Biochemist: The target is Activator of Hsp90 ATPase homolog 1-like protein, with this sequence: MEIPNITRHLQVPVPPDQAYTKFVYEINEWWPKAYTWSGEKLLNFRIHPAVNGLCTETGPNEFRCDWGRVIYITEGESIAFLWQIGPDRTPEPDPDKASEVFLHFFKESDQKTRIDFGHRHFARHGQKGGWYREAMNNPEGWDFILDKFIQYCSA

The starting nanobody, numbered sequentially rather than by an antibody scheme, is: QVKLEESGGGLVQAGRSLRLSCAASEHLDSRYVLGWFRQAPGKERESVAVISWSTGSTSYADSVKGRFTISRDNAKKTLYLQMNSLKPEDTAVYYCAALNVRDNGKYSWGQGTQVTVSS

Predicted structure:
Amino acid sequence: MEIPNITRHLQVPVPPDQAYTKFVYEINEWWPKAYTWSGEKLLNFRIHPAVNGLCTETGPNEFRCDWGRVIYITEGESIAFLWQIGPDRTPEPDPDKASEVFLHFFKESDQKTRIDFGHRHFARHGQKGGWYREAMNNPEGWDFILDKFIQYCSA
Amino acid sequence: QVKLEESGGGLVQAGRSLRLSCAASEHLDSRYVLGWFRQAPGKERESVAVISWSTGSTSYADSVKGRFTISRDNAKKTLYLQMNSLKPEDTAVYYCAALNVRDNGKYSWGQGTQVTVSS
């Protein structure tokens, strides 16, 4: 079954190294809390910025859950990580059942960055992969999440 | 929570067609993804077809691709599944399902409608 990738092209009003830093190192500041397991009680949401680095949520009562794993990173330029959240929004520890998210940061001008965002390999999520792709491709999916990032860069 | 009611199931000879309908209790908007699952006796429930309510984008299981068509009518709050060239292997209870993207992967399900395809 071929399930289409999601692709988006963003522009943000900061230089590329700042856009990269705000996405990767400051994700806790802009990621919507409603799009986490912990919700409003979220304690931390982070990407460890190294190959095999875990993408992790922490919350109350010692809650800790990994939502991804970095598979490729070039500091200031690009990052890719496994998306280890299944279609039912449960953790997916098996990397062979994880989809993949990637970003590339390009200079558009001195104070503007173009970002190519993608999410691929939805078929790895199994029978609900098509449903998952349509959910994430929805205005309330990646568009909502990425709009929060754009707002954060614009503040 | 949206309520879903399927209709149009029945007994049909192989090679023939059926059209399933699924009526929604309330007006659906861009937050919804709808579709059909089916469950044959002794098997796990499987996805058949899915449509984004806002964009009309669709996806199909390999076993039904080219034979089944999912569609929707916003004004009637109704989802359809046109099933052509039916095979005995299509025999199952067919469930309409709705996913509100904001509901953390929680599906709303209809009661199911039986489709039986005879040889």

Structural biologist: Every structure and binding effect we discuss is computed, and none is measured.

Biochemist: What does Ser57→Arg do in the binder's CDR2?

Structural biologist: The predicted effect is negative. Serine hydrogen-bonds to the target's Glu134, whereas arginine only rests against it and brings a positive charge near the target's Arg133. Repulsion may contribute, and the starting design remains the parent sequence.

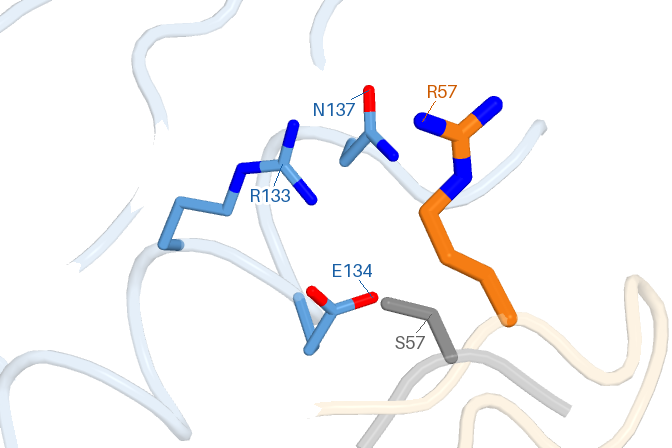
Ser57→Arg near the target's Arg133, Glu134 and Asn137, with the old side chain gray, the new one orange and target residues blue. Throughout, dashed lines are the polar contacts of just the one model drawn; some don't hold up in repeat predictions, and the text doesn't count them.

Biochemist: And Gly35→Ser, in CDR1?

Structural biologist: That has a strongly negative predicted effect. Glycine only grazes the target's Trp131, and with serine there is no reliable model of the complex. There may be too little room for a side chain, so glycine stays.

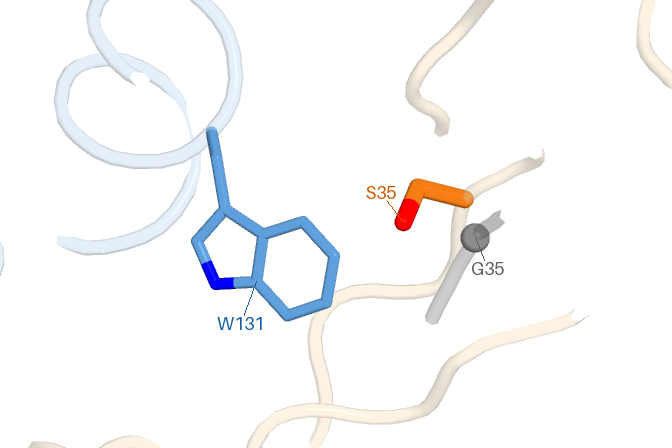
Gly35→Ser beside the target's Trp131.

Biochemist: How does Tyr107→Phe fare in CDR3?

Structural biologist: Its predicted effect is positive, and it enters the parent sequence. Both rings lie against the target's Lys128 and Trp131, and the binder's Phe37 loses touch with Lys128, so the contacts don't explain the gain. Perhaps the hydroxyl is costly to bury without a partner.

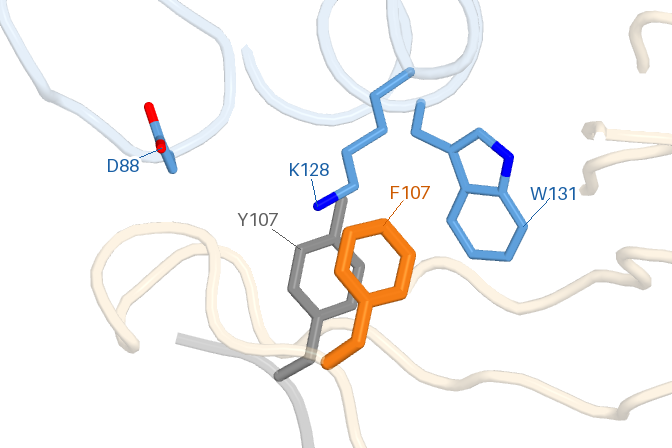
Tyr107→Phe with the target's Asp88, Lys128 and Trp131.

Biochemist: What about Asp103→Gln in the same loop?

Structural biologist: The predicted effect is negative, so aspartate is kept. Neither residue makes lasting contact with the target here, but the binder's Asn104 comes away from the target's Arg89. That hints at an indirect change in the loop's shape.

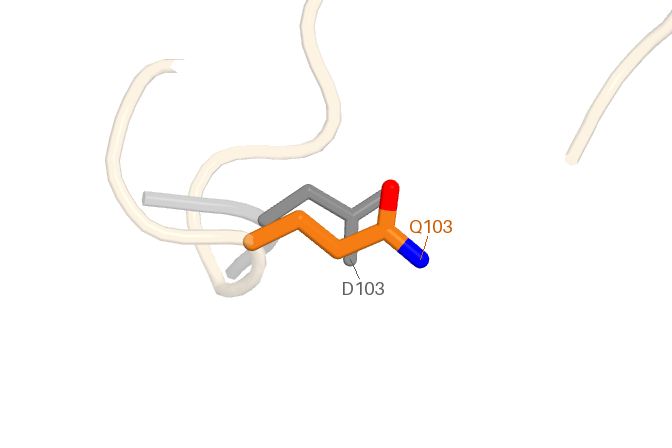
Asp103→Gln, with no target residue near enough to be drawn.

Biochemist: What happens with Ser57→Arg now that Phe107 is present?

Structural biologist: This time the predicted effect is strongly negative. In this parent sequence, serine hydrogen-bonds to both Arg133 and Glu134 of the target. Arginine forms a salt bridge with Glu134 and reaches the target's Pro4, but still sits near the like-charged Arg133. In this setting the trade appears poor, and serine stays.

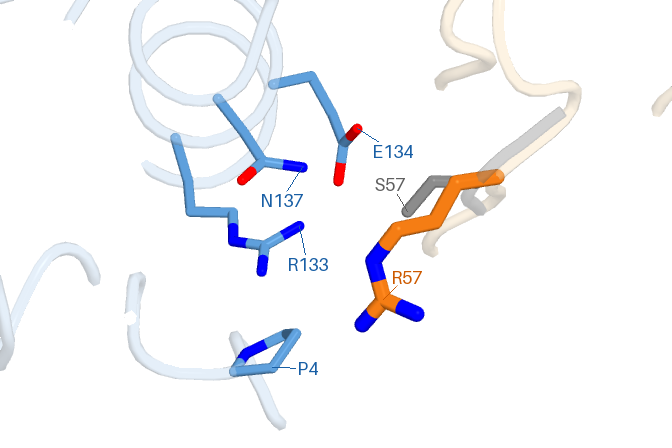
Ser57→Arg with the target's Pro4, Arg133, Glu134 and Asn137.

Biochemist: Suppose we combine Val50→Ile in CDR2 with Asn104→Tyr and Phe107→Gln in CDR3.

Structural biologist: Together they have a large negative predicted effect and are dropped. Ile50 extends valine's contact with the target's Trp131 to Gly130 and Glu134. Gln107 replaces the aromatic ring with hydrogen bonds to the target's Asp88, Lys128 and Pro87 backbone. However, Tyr104 gives up asparagine's bond to the target's Arg89, and the binder's Ser47 loses its bonds to Gln127 and Trp131. New polar contacts may not repay those losses, though no single substitution can be blamed.

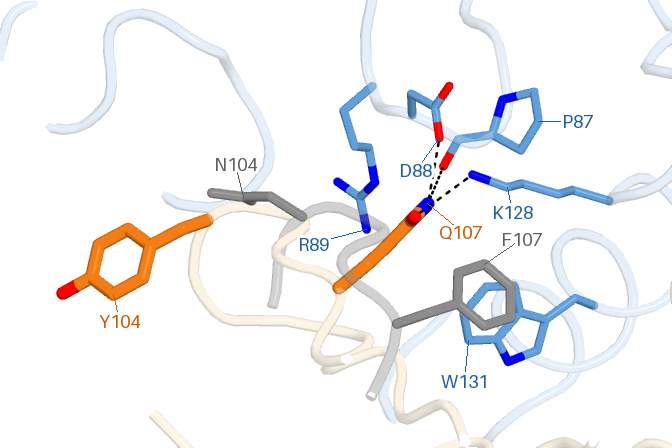
Phe107→Gln and Asn104→Tyr with the target's Pro87, Asp88, Arg89, Lys128 and Trp131.

Biochemist: And Val50→Tyr together with Ser57→Arg?

Structural biologist: For this pair the predicted effect is positive, and both join the parent sequence. Where valine touches only the target's Trp131, tyrosine spreads over Gly130, Trp131 and Glu134 and hydrogen-bonds to the Gly130 backbone. Arg57 makes its salt bridge with Glu134, still close to Arg133. Since arginine alone is unfavorable, I infer that tyrosine either outweighs its cost or helps it sit better.

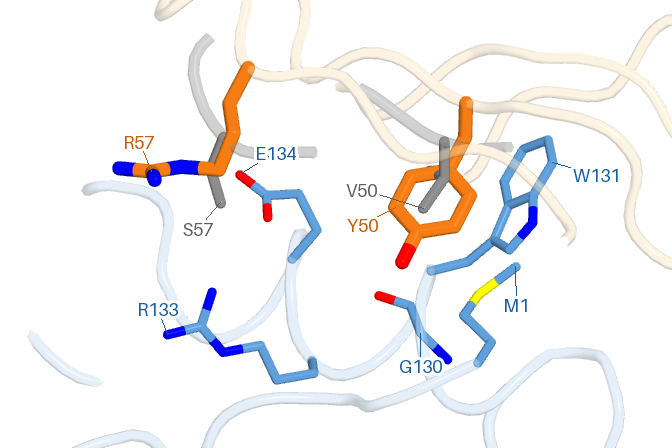
Val50→Tyr and Ser57→Arg with the target's Met1, Gly130, Trp131, Arg133 and Glu134.

Biochemist: What comes of Arg31→Ser in CDR1, with Asp103→Gln and Gly105→Gln in CDR3?

Structural biologist: The predicted effect is positive, so all three are carried forward. Ser31 keeps arginine's contact with the target's Glu140 and adds a backbone hydrogen bond to Asn138. Gln103 now reaches the target's Ala34. Gln105, replacing a glycine that scarcely meets the target, lies against Pro87 and Arg89 and bonds to the backbone of Gly86 and Pro87. Wider coverage of these loops may help, but this variant cannot apportion the credit.

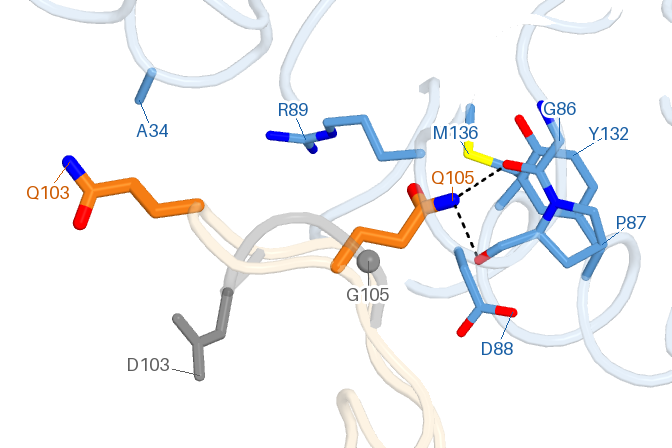
Gly105→Gln and Asp103→Gln with the target's Ala34, Gly86, Pro87, Asp88, Arg89, Tyr132 and Met136.

Biochemist: How does CDR3 take Ala98→Pro?

Structural biologist: The predicted effect is sharply negative, and alanine stays. Either residue merely brushes the target's Trp131. Yet contacts shift elsewhere: the binder's Ser30 and Ser31 lose their backbone bonds to the target's Asn138, and Gln105 loses its bond to Gly86. Proline restricts the backbone and lacks an amide hydrogen, so it may distort the base of the loop.

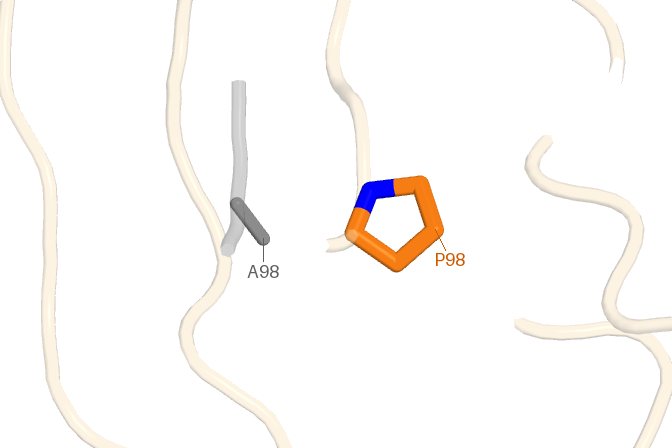
Ala98→Pro, with no target residue within drawing range.

Biochemist: What about Leu34→Val in CDR1, plus Leu99→Phe and Phe107→Lys in CDR3?

Structural biologist: A strongly negative predicted effect rules that set out. Binder position 34 hardly meets the target either way. Phe99 adds the target's Pro87 and Tyr132 to leucine's contacts with Trp131 and Ala135. Lys107 gains a salt bridge to the target's Asp88, but abandons Trp131 and approaches the positive Lys128. Losing the ring at 107 is a plausible cause, although it is not isolated.

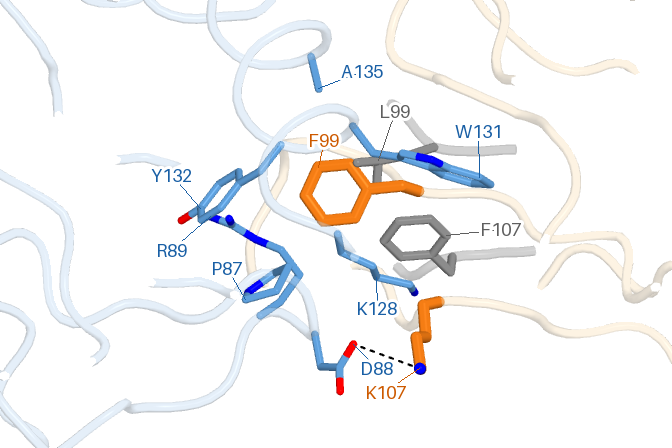
Leu99→Phe and Phe107→Lys with the target's Pro87, Asp88, Arg89, Lys128, Trp131, Tyr132 and Ala135.

Biochemist: And Gly35→Ala with Leu99→Pro?

Structural biologist: Their predicted effect is also strongly negative, and neither is kept. Leu99 normally lies against the target's Trp131 and Ala135, with Gly35 at the edge of Trp131, but this variant has no trustworthy bound arrangement. Crowding at 35 or a constrained backbone at 99 could be responsible.

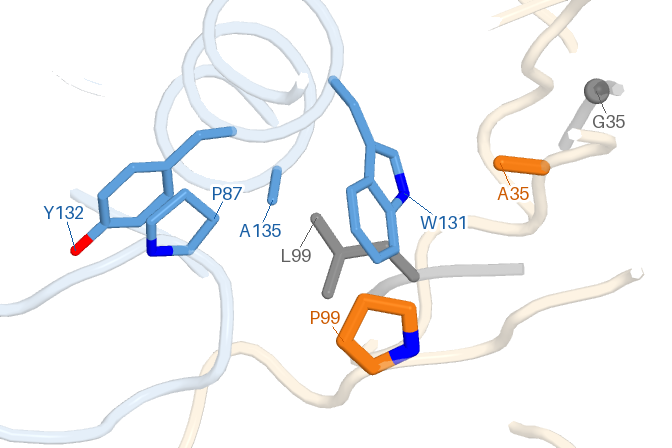
Leu99→Pro and Gly35→Ala with the target's Pro87, Trp131, Tyr132 and Ala135.

Biochemist: What if we revert one position, with Gln105→Gly?

Structural biologist: The predicted effect is about neutral, so the parent sequence keeps glutamine. Glycine loses the bonds to the target's Gly86 and Pro87 backbone and only skims Arg89. Those contacts therefore seem dispensable, which suggests that the earlier gain owes more to Ser31, Gln103 or both.

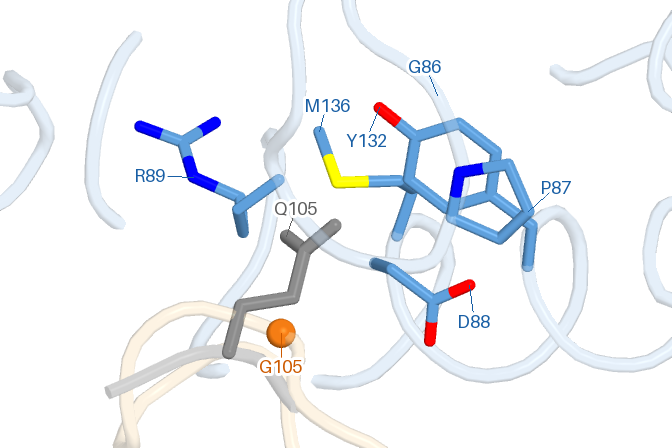
Gln105→Gly with the target's Gly86, Pro87, Asp88, Arg89, Tyr132 and Met136.

Biochemist: And the reversion Tyr50→Val?

Structural biologist: Here the predicted effect is heavily negative. Without the ring covering the target's Gly130, Trp131 and Glu134, the model finds no dependable placement for the binder. This isolates tyrosine as important, at least with Arg57 present, and it stays.

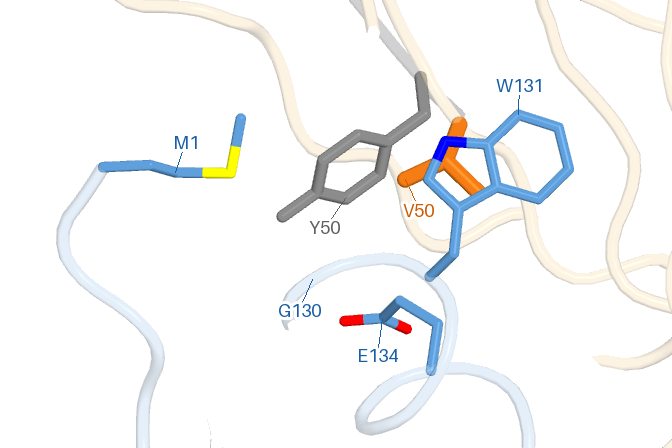
Tyr50→Val with the target's Met1, Gly130, Trp131 and Glu134.

Biochemist: How does Tyr50→Val behave alongside Gln103→Leu?

Structural biologist: The predicted effect is again strongly negative, leaving the parent sequence unchanged. Leu103 makes a backbone hydrogen bond with the target's Ala34 and nestles among Tyr35, Thr36, Trp37, Ile85 and Arg89. But Val50 touches only Trp131, and the binder's Ser30 and Ser31 lose their bonds to Asn138. The extra contacts at 103 apparently cannot replace the tyrosine.

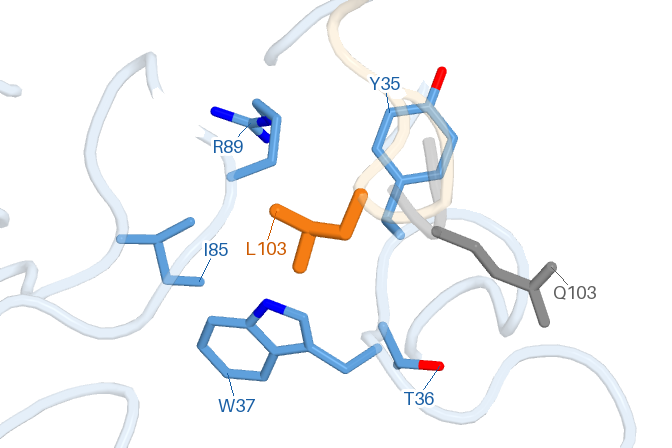
Gln103→Leu, with the old binder laid onto the new pose, beside the target's Tyr35, Thr36, Trp37, Ile85 and Arg89.

Biochemist: What does Asn100→Gly do in CDR3?

Structural biologist: It has a positive predicted effect and becomes part of the parent sequence. Asparagine has no persistent target contact, while the glycine backbone hydrogen-bonds to the target's Arg89. Glycine allows backbone angles that most residues disfavor, which may let the loop settle differently. Elsewhere, the binder's Ser54 gains a bond to the target's Glu140, while Ser30 and Ser31 release Asn138.

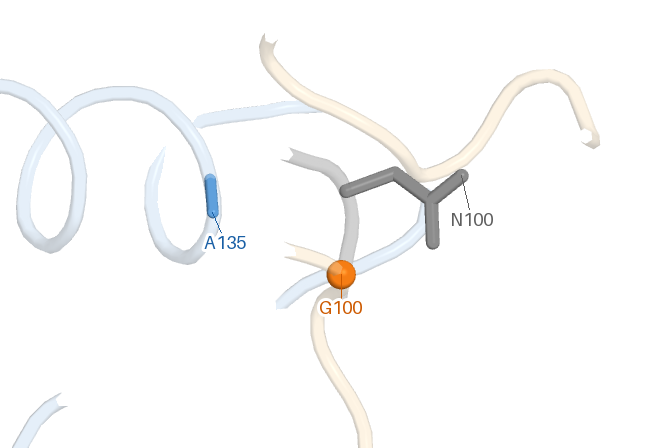
Asn100→Gly near the target's Ala135.

Biochemist: What about Gly35→Ala with Ser52→Thr in CDR2?

Structural biologist: The pair's predicted effect is strongly negative, so it is discarded. Ala35 presses on the target's Trp131, while the binder's Ser47 loses its bond to that residue. Thr52 gives up serine's hydrogen bond to the target's Asn138 and most of its contact with Glu134. Either could be costly, though the result fits the idea that position 35 has little room.

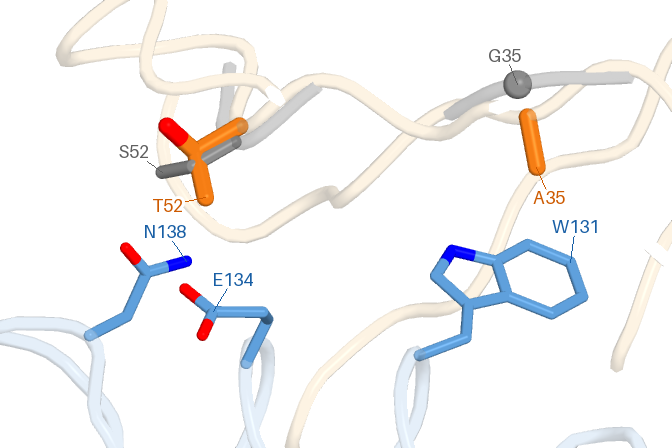
Ser52→Thr and Gly35→Ala with the target's Trp131, Glu134 and Asn138.

Biochemist: And Ser31→Arg, Tyr50→Val and Gln103→Leu together?

Structural biologist: The predicted effect is large and negative, and none is retained. Arg31 loses serine's contact with the target's Glu140, despite its complementary charge, and Val50 again reaches only Trp131. Leu103 touches the target's Tyr35 and Trp83, but loses glutamine's bond to the Tyr35 backbone and its contacts with Thr36, Trp37 and Ile85. Removing Tyr50 could suffice to explain this, so the other two are hard to judge.

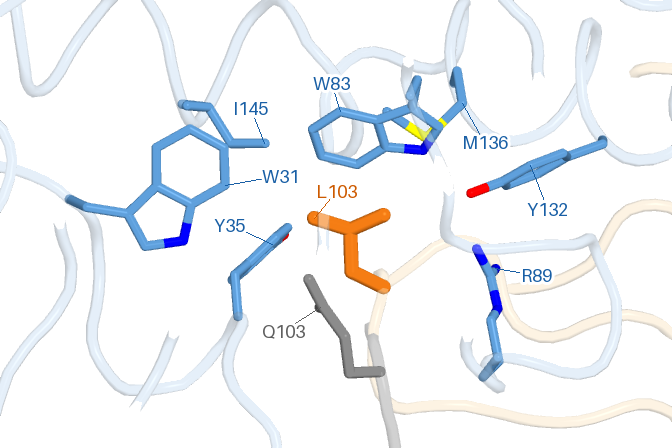
Gln103→Leu with the target's Trp31, Tyr35, Trp83, Arg89, Tyr132, Met136 and Ile145.

Biochemist: What does Ser30→Ala do in CDR1?

Structural biologist: The predicted effect is essentially neutral, and serine stays. Alanine loses the hydrogen bond to the target's Glu140 and barely reaches it. Water may substitute readily for that bond.

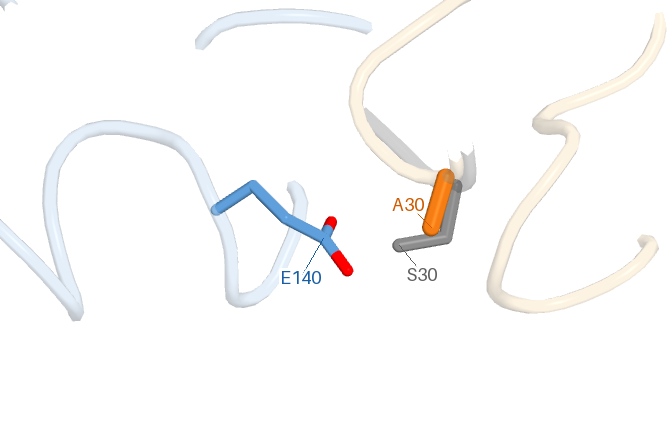
Ser30→Ala beside the target's Glu140.

Biochemist: Which design comes out best overall?

Structural biologist: The parent sequence established by Asn100→Gly, which also carries Arg31→Ser, Val50→Tyr, Ser57→Arg, Asp103→Gln, Gly105→Gln and Tyr107→Phe. Its predicted binding is far better than the starting design's, and its interface is modelled with confidence. Its sequence is: QVKLEESGGGLVQAGRSLRLSCAASEHLDSSYVLGWFRQAPGKERESVAYISWSTGRTSYADSVKGRFTISRDNAKKTLYLQMNSLKPEDTAVYYCAALGVRQNQKFSWGQGTQVTVSS

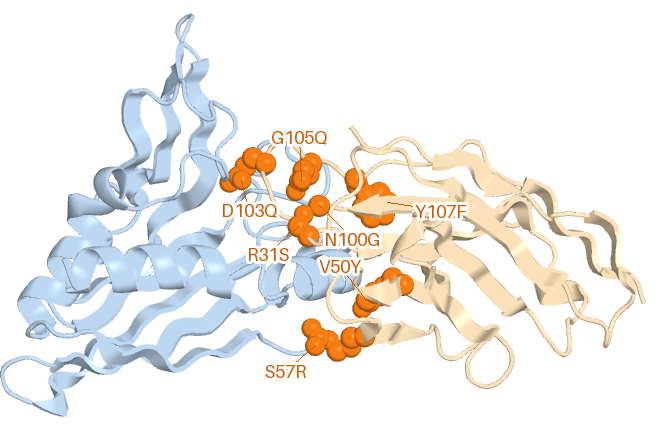
The whole final complex, with the target pale blue, the binder pale orange and side chains that differ from the start as orange spheres.

Biochemist: So what does this target want from a binder?

Structural biologist: The predictions favor a largely hydrophobic surface around the target's Trp131, supplied by the binder's Val33, Phe37, Ala97, Leu99, Tyr50 and Phe107, with a hydrogen bond from Ser47. Tyrosine suits position 50, where it covers the target's helix, and phenylalanine suits 107, between the target's Pro87, Lys128 and Trp131.

Around that center, they favor glycine at binder position 100, whose backbone meets the target's Arg89, and small polar residues at 52 and 54, facing Asn138 and Glu140. Ser31, Arg57 and Gln103 appear in favorable variants only as parts of combinations, and the last two are unfavorable alone. The side-chain bonds of Ser30 and Gln105 seem optional.

The predictions argue against a side chain at binder position 35, proline at 98, and valine at 50 once Arg57 is present. Less certainly, because they come in combinations, they disfavor proline at 99 and glutamine or lysine at 107. An added salt bridge or hydrogen bond is not expected to make up for disturbing the fit around the target's Trp131.